# An antibody Fv against an Actinomycetes zinc-binding protein

The starting design is an antibody Fv whose loops sit around a helical patch of the target, a zinc-binding protein from an Actinomycetes bacterium.

Target sequence: MIGVMPCSGACNVGQMSTKAVVESIRRRPGEIGFVCALGLPLQIPGIVKKAHENYTHHIAVNGCSVACATKALQSVGIEPEASLLVTEAICYEKNGDLTDETRLPELVDRVLAEVDAVATRRS

Starting design: VH: QVQLQESGAELMKPGASVKLSCKTSGYTFTDDYMEWLKQRPGHGLEWVGEIDLENGVTKYNEKFKGRATFTADTSSNMAYMQLSSLTTEDSAIYYCARDLDGDYPRMAYWGQGTSVTVSS VL: DIVMTQSPSSLSVSAGEKVTLSCKSSQSVRYYVTKEDYLAWYQQKPGQAPKLLIYGVSNRYSGVPDRFTGSGSGTDFTLTISSVQAEDLAVYYCQNATSSPYTFGAGTKLELK

The two are predicted to dock like this:
Amino acid sequence: MIGVMPCSGACNVGQMSTKAVVESIRRRPGEIGFVCALGLPLQIPGIVKKAHENYTHHIAVNGCSVACATKALQSVGIEPEASLLVTEAICYEKNGDLTDETRLPELVDRVLAEVDAVATRRS
Amino acid sequence: QVQLQESGAELMKPGASVKLSCKTSGYTFTDDYMEWLKQRPGHGLEWVGEIDLENGVTKYNEKFKGRATFTADTSSNMAYMQLSSLTTEDSAIYYCARDLDGDYPRMAYWGQGTSVTVSS
Amino acid sequence: DIVMTQSPSSLSVSAGEKVTLSCKSSQSVRYYVTKEDYLAWYQQKPGQAPKLLIYGVSNRYSGVPDRFTGSGSGTDFTLTISSVQAEDLAVYYCQNATSSPYTFGAGTKLELK
């Protein structure tokens, strides 16, 4: 199972990263797990243990170049197999409209493509 | 209130398979792990394994690997343990328990246990 | 497998006495990322399922009386009951919850005189 961590969502691209991961899970039942972004840097025992033990690989879906999802994984010794940056992956600018989902379907396709690529490298 | 209701007592013959059930009520079925434990008189508690009910990932105690199988049905809030190739050593009380996610590992809610007796 | 060794195997005490139950692991139960020990204690009364008392070495579960105290680190852990009461008659189990298989000690049986 591949763990996917979205951004916490303080902007349009952050919110879209969360929504895209949720939709990807719906389309790949049993293949993708949602990794809790806050529990890792807080070192919440069960969340850290699950992140290390229940997933064979991790993907970070960062809203912007601050790369919070990638840094959260790294804070507990996990190097993501891939780190996406939404603004680059779908060529879309960061803004403060938390409801802006204009390119969400494109982002879902991009996340699923990365999941499939990671799964192929494992075989 | 939170309840784990286990299936009734089983009387089995060596070589058979048994499927035990555990129903969760009063608690979100998919939030946490379901643990399975064995208790024989004089031998204390033995961890059989677990299933993460959010995603279906299983872990088995090596002593039961290949004989124990965990499944779940989220539509009925039912978890199952199947144990195959039974011997008299499998005679025990089997518990299901919920290990709460998100904090330290802790088995907070337990079923009442299912007695399994294997005799010829 | 991490072996959990409990001592004594049984203990007979008067009501109101302080008791200390020992649990020793054959290896460290420290989770390497968090540097914390994931050790739990359970109480089992006759004819009943076990009940959670202590998790993460020293955290009392909801509804557990203050007389129950967990402590220790690494490989040496204790459960202390500051003033034993009649309802504390049970077998007490410690558990390695750090790494699978999640092994239990053989238990300590507490009896009142």

All structures and binding effects described here come from computational prediction, not laboratory measurement. Numbering is sequential along each chain rather than by an antibody scheme.

Heavy-chain D52, E54 and D101 form salt bridges with target K50, while heavy-chain K59 pairs with target E53. Light-chain Y31, Y38 and Y102 gather around target K49, and heavy-chain Y104 rests against target P45.

## Heavy-chain CDR2 and the light-chain tyrosines

Our calculations indicate that heavy-chain D101N with light-chain Y31N and Y32W strongly disfavors complex formation. The original residues pair with target K50, lie against K49 and hydrogen-bond to H52, respectively. The variant has no reliable pose to show which change matters, and the starting design remains the incumbent, the best so far.

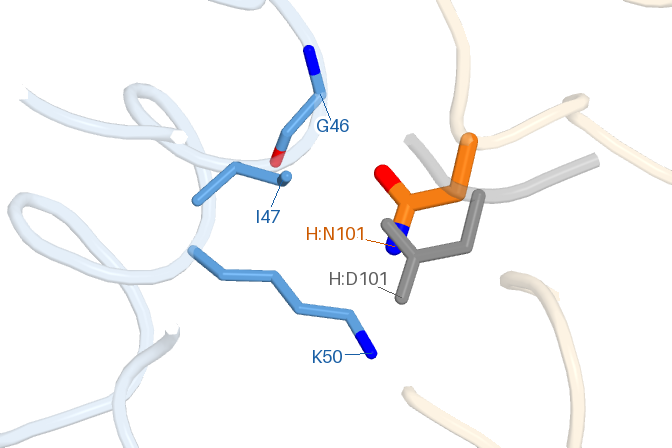
Heavy-chain D101N beside target G46, I47 and K50, with the old side chain gray, the new one orange and target residues blue. In every panel, a dashed line is a polar contact in that particular model; a bond that most other predictions lack is treated as absent in the text.

The binder is next changed by heavy-chain Y33R and N55E with light-chain Y32P. Predicted binding improves, and this design becomes the incumbent. Heavy-chain E55 keeps the contact with target M1 and adds hydrogen bonds to N54 and Y55, plausibly through its longer reach. The other mutations give up hydrogen bonds to target N54 and H52, and heavy-chain D101 loses its salt bridge. The glutamate is a candidate for the gain, but is not isolated.

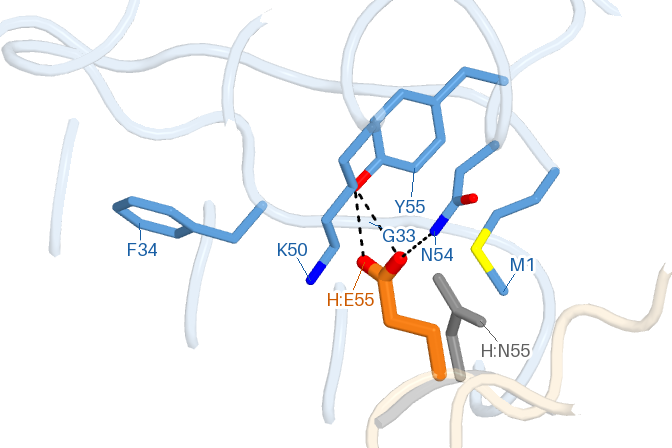
Heavy-chain N55E beside target M1, K50, N54 and Y55.

Once heavy-chain V57N and light-chain Y38M and Y102E are introduced, the design is predicted to bind much more weakly, and is dropped. The valine touches target M1 and N54, while the tyrosines flank target K49 and supply hydrogen bonds. No dependable pose emerges, so lost packing is only a possible explanation.

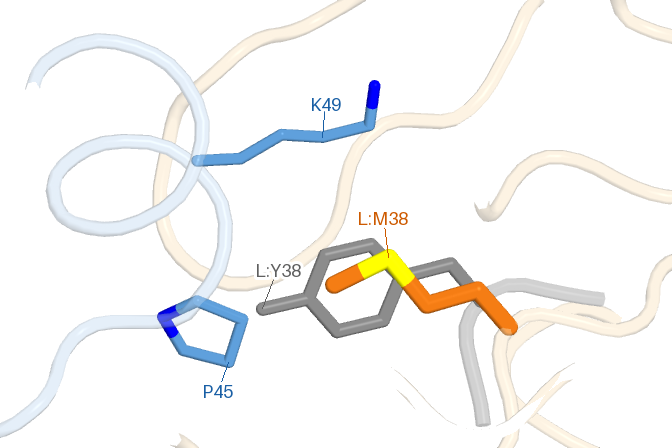
Light-chain Y38M beside target P45 and K49.

Calculations indicate that heavy-chain E55R with light-chain Y31G strongly disfavors the complex, so the incumbent stays. One mutation reverses the charge of a residue bonded to target N54 and Y55; the other removes a side chain touching target K49 and bonded to E53. Either could hurt, and the variant's placement is uncertain.

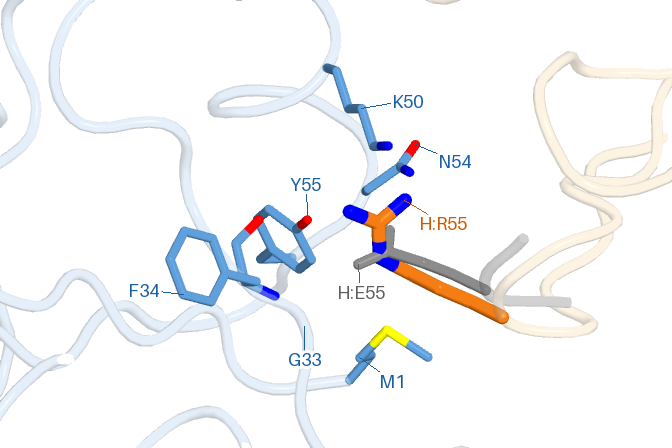
Heavy-chain E55R laid onto the earlier pose, near target M1, K50, N54 and Y55.

The next mutations are light-chain Y38S and Y102F. Predicted binding is greatly impaired, and neither is kept. Serine lacks the ring that lies against target P45 and K49, and phenylalanine lacks the hydroxyl that bonds to K49. With no trustworthy pose, these explanations remain inferences.

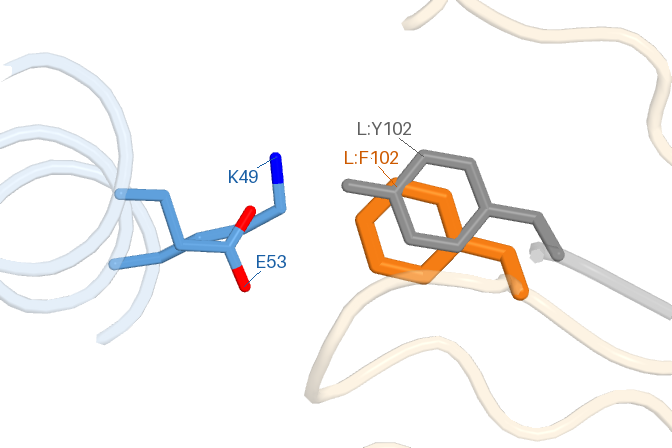
Light-chain Y102F beside target K49 and E53.

Once light-chain Y38F is introduced alone, the design is predicted to bind about as tightly as the incumbent, which stays. The ring still meets target P45 and K49, but the hydrogen bond to the P45 backbone disappears. The hydroxyl therefore seems dispensable.

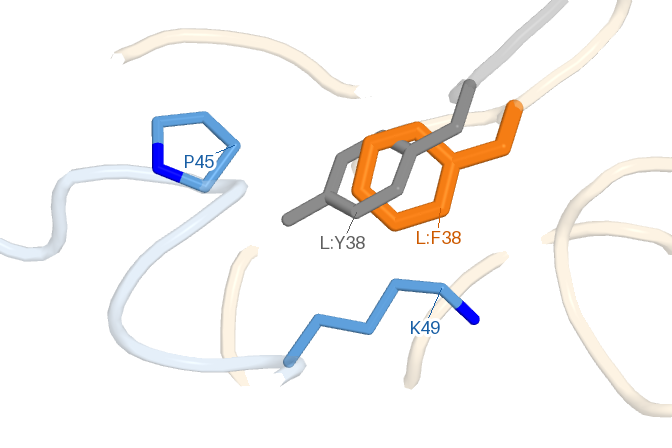
Light-chain Y38F beside target P45 and K49.

## Light-chain CDR1 and heavy-chain CDR3

Our calculations indicate that light-chain V33H favors complex formation, and it joins the incumbent. Valine offers only nonpolar contact with target V48, H52 and V76. Histidine still touches target H52 and adds hydrogen bonds to it and to the V76 backbone, suggesting that this edge suits a polar ring.

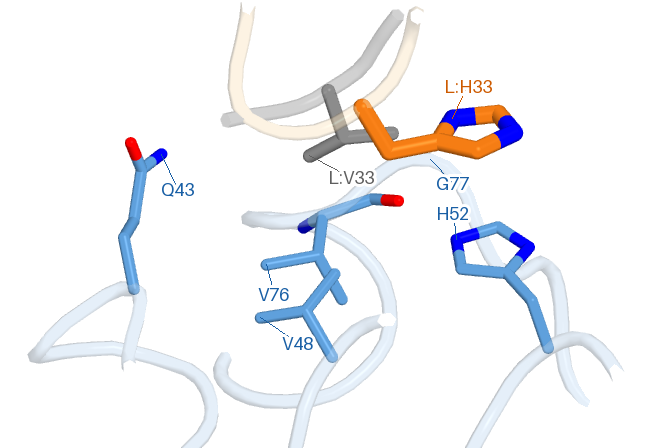
Light-chain V33H among target Q43, V48, H52, V76 and G77.

The binder is then changed by heavy-chain D103L and Y104Q. A large predicted impairment follows, and the incumbent holds. The aspartate bonds backbone to backbone with target G46, and the tyrosine covers target P45. Leucine could in principle make the same bond, so altered loop shape or the missing ring may be responsible, but the variant cannot be placed reliably.

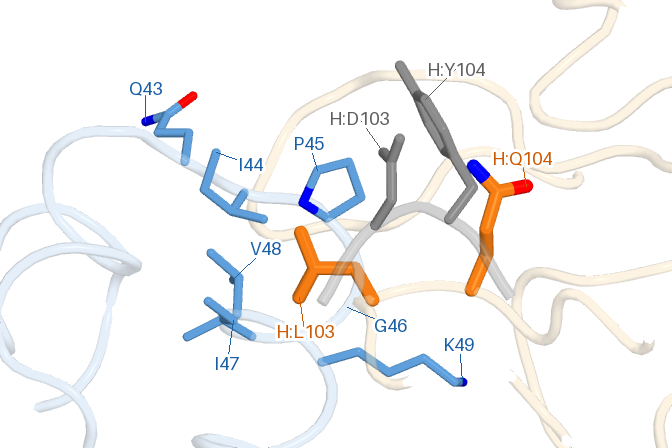
Heavy-chain D103L and Y104Q laid onto the earlier pose, along target Q43 to K49.

Once heavy-chain R106Q and light-chain E36Y are introduced, the design becomes a tighter predicted binder and the new incumbent. Light-chain Y36 settles against target P45, which the glutamate only grazes; aromatic faces generally suit proline rings. Heavy-chain E55 also gains a salt bridge to target K50, while light-chain H33 leaves target H52. Heavy-chain position 106 has no consistent contact before or after, though it could act indirectly.

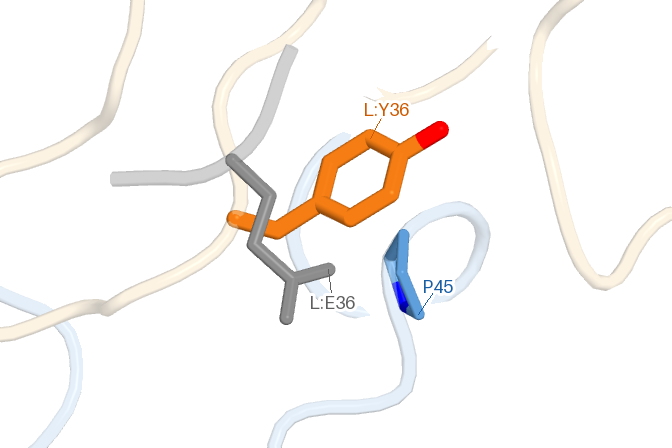
Light-chain E36Y beside target P45.

## Along the target helix, from P45 to N54

Calculations indicate that heavy-chain K59R is roughly neutral toward complex formation, leaving the incumbent in place. Arginine preserves the salt bridge with target E53, but loses the bond to its backbone and approaches the positive target K49. Either basic residue seems to serve.

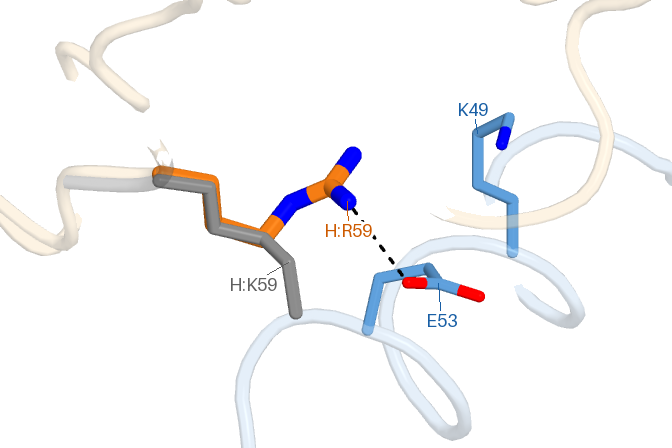
Heavy-chain K59R beside target K49 and E53.

The next design carries light-chain Y31S and K35H. Modelled binding falls sharply, and both are discarded. The tyrosine spans target V48, K49, H52 and E53, whereas serine makes no lasting contact. The histidine also loses a backbone hydrogen bond to target Q43, so the blame may be shared.

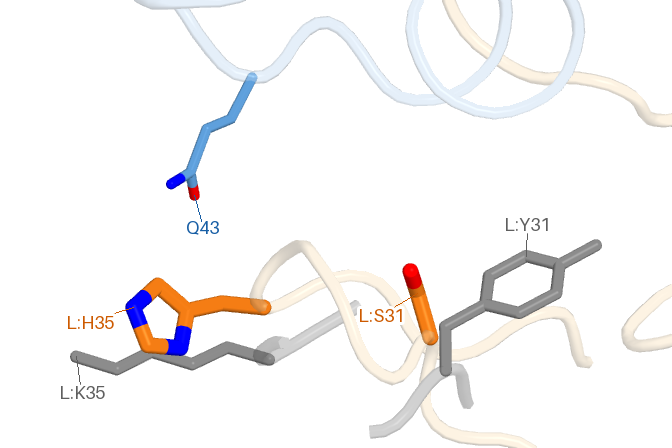
Light-chain Y31S and K35H near target Q43, with the old binder laid onto the new pose.

With heavy-chain E55D and Y104L and light-chain P32I, the design is expected to bind far more weakly, and the incumbent stays. Aspartate retains the polar bonds but no longer packs against target K50 and Y55. Leucine still touches target P45, while isoleucine loses proline's backbone bond to target G77. Shorter reach and a less constrained loop may both contribute.

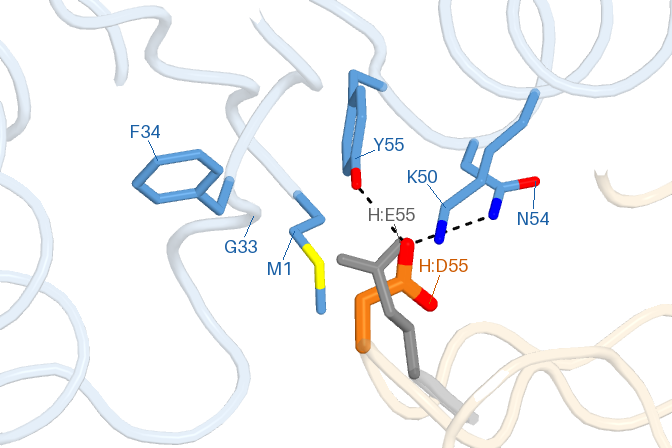
Heavy-chain E55D beside target M1, K50, N54 and Y55.

Our calculations indicate that heavy-chain G102A with Y104F disfavors the complex, so neither is retained. Alanine gains a backbone bond to target G46, which glycine only brushes, and phenylalanine keeps the contact with target P45. These contacts do not explain the decline.

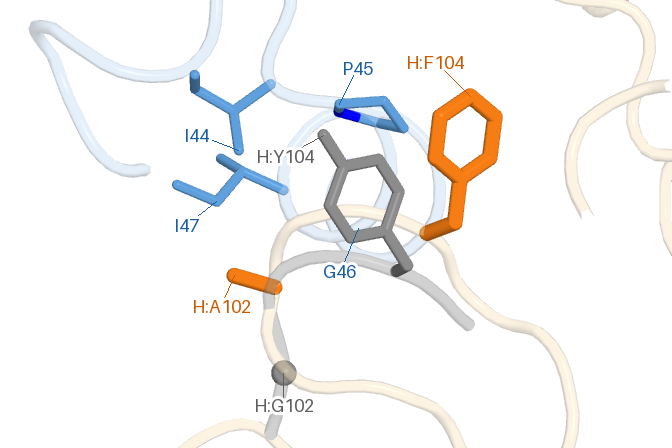
Heavy-chain G102A and Y104F beside target I44, P45, G46 and I47.

The binder is changed by heavy-chain K59R and D101I with light-chain T98V. Predicted binding is enhanced, and all three enter the incumbent. Arginine keeps the salt bridge to target E53, isoleucine skims target G46 where aspartate had no stable contact, and valine loses a backbone bond to target K49. The benefit may be indirect: heavy-chain R33 now also pairs with target E53, although some like charges draw closer too.

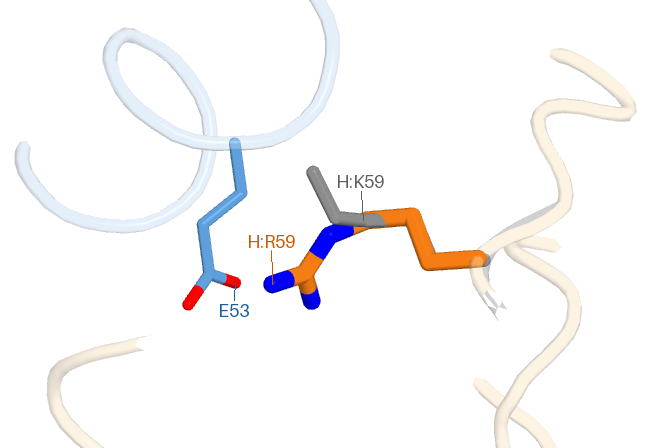
Heavy-chain K59R beside target E53.

Once heavy-chain R33V and Y104F and light-chain Y31V are introduced, predicted binding is much weaker, and the design is set aside. Heavy-chain V33 loses the bonds to target E53 and N54. Light-chain V31 still touches target V48 and H52 but misses K49 and E53. The phenylalanine stays on target P45, so a looser hold on E53 is a plausible cause.

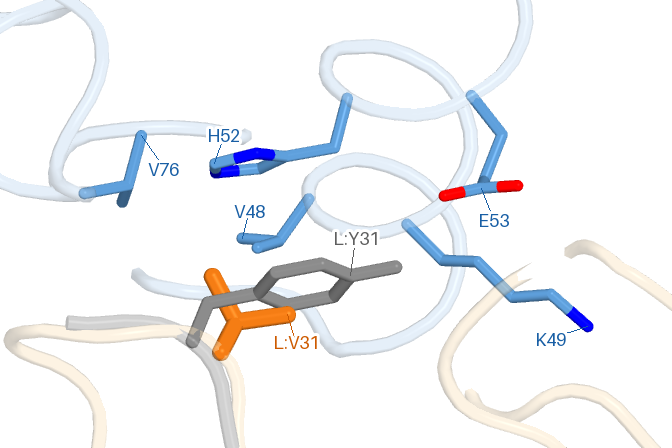
Light-chain Y31V beside target V48, K49, H52 and E53.

Calculations indicate that light-chain Y31K alone strongly disfavors complex formation, and the incumbent stands. A broad ring lying against target K49 and bonded to E53 gives way to a flexible, positive chain. No credible pose results, but loss of the ring fits every replacement tried here, and repulsion from target K49 may add to it.

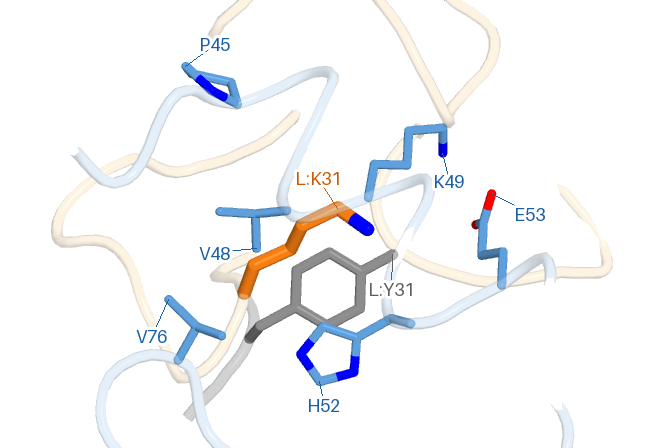
Light-chain Y31K laid onto the earlier pose, near target V48, K49, H52 and E53.

Another design combines heavy-chain R59W with light-chain Y31S and T34D. Computed binding is heavily impaired, and none is kept. Tryptophan touches target E53 and N54 but cannot form a salt bridge, serine again loses the tyrosine's contacts, and aspartate meets target P45 instead of Q43 and V76. Their contributions cannot be separated.

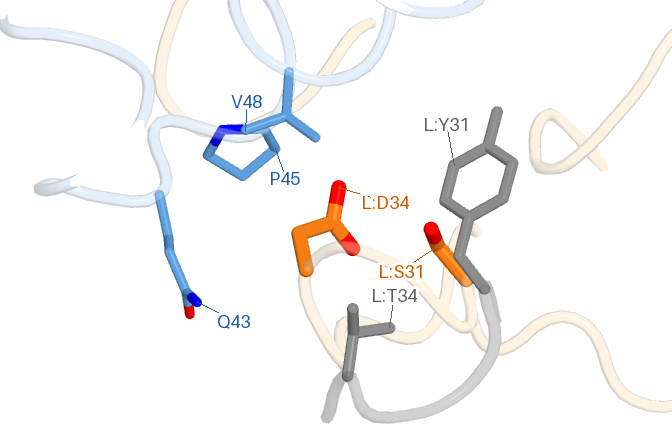
Light-chain Y31S and T34D near target Q43, P45 and V48, with the old binder laid onto the new pose.

## The interface as a whole

The best design carries heavy-chain Y33R, N55E, K59R, D101I and R106Q with light-chain Y32P, V33H, E36Y and T98V. It is predicted to bind far better than the start, with a confidently modelled interface.

Final design: VH: QVQLQESGAELMKPGASVKLSCKTSGYTFTDDRMEWLKQRPGHGLEWVGEIDLEEGVTRYNEKFKGRATFTADTSSNMAYMQLSSLTTEDSAIYYCARDLIGDYPQMAYWGQGTSVTVSS VL: DIVMTQSPSSLSVSAGEKVTLSCKSSQSVRYPHTKYDYLAWYQQKPGQAPKLLIYGVSNRYSGVPDRFTGSGSGTDFTLTISSVQAEDLAVYYCQNAVSSPYTFGAGTKLELK

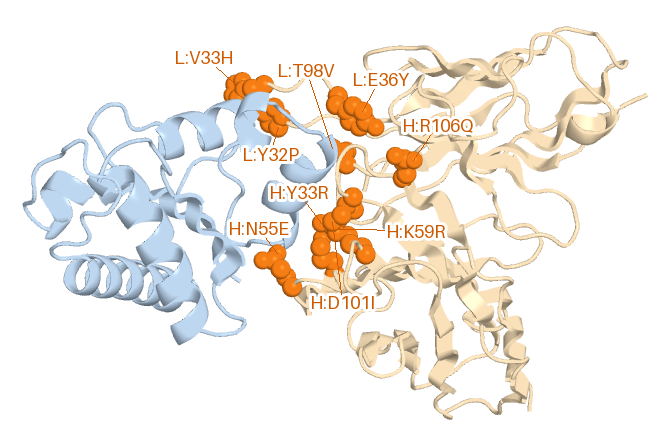
The final complex, with the target pale blue, the binder pale orange and side chains that differ from the start as orange spheres.

The predictions favor aromatic cover over the target helix around P45 and K49. The clearest case is tyrosine at light-chain 31. Light-chain 38 accepts tyrosine or phenylalanine, while the tyrosines at light-chain 36 and 102 and heavy-chain 104 are supported only by combined mutations. At the edge, histidine is favored over valine at light-chain 33.

On the polar side, the favored designs place glutamate at heavy-chain 55, reaching target K50, N54 and Y55, and basic residues at heavy-chain 33 and 59, facing target E53. The predictions argue against replacing the central rings with small or charged side chains and, less certainly, against shortening that glutamate, reversing its charge or altering heavy-chain positions 102 to 104.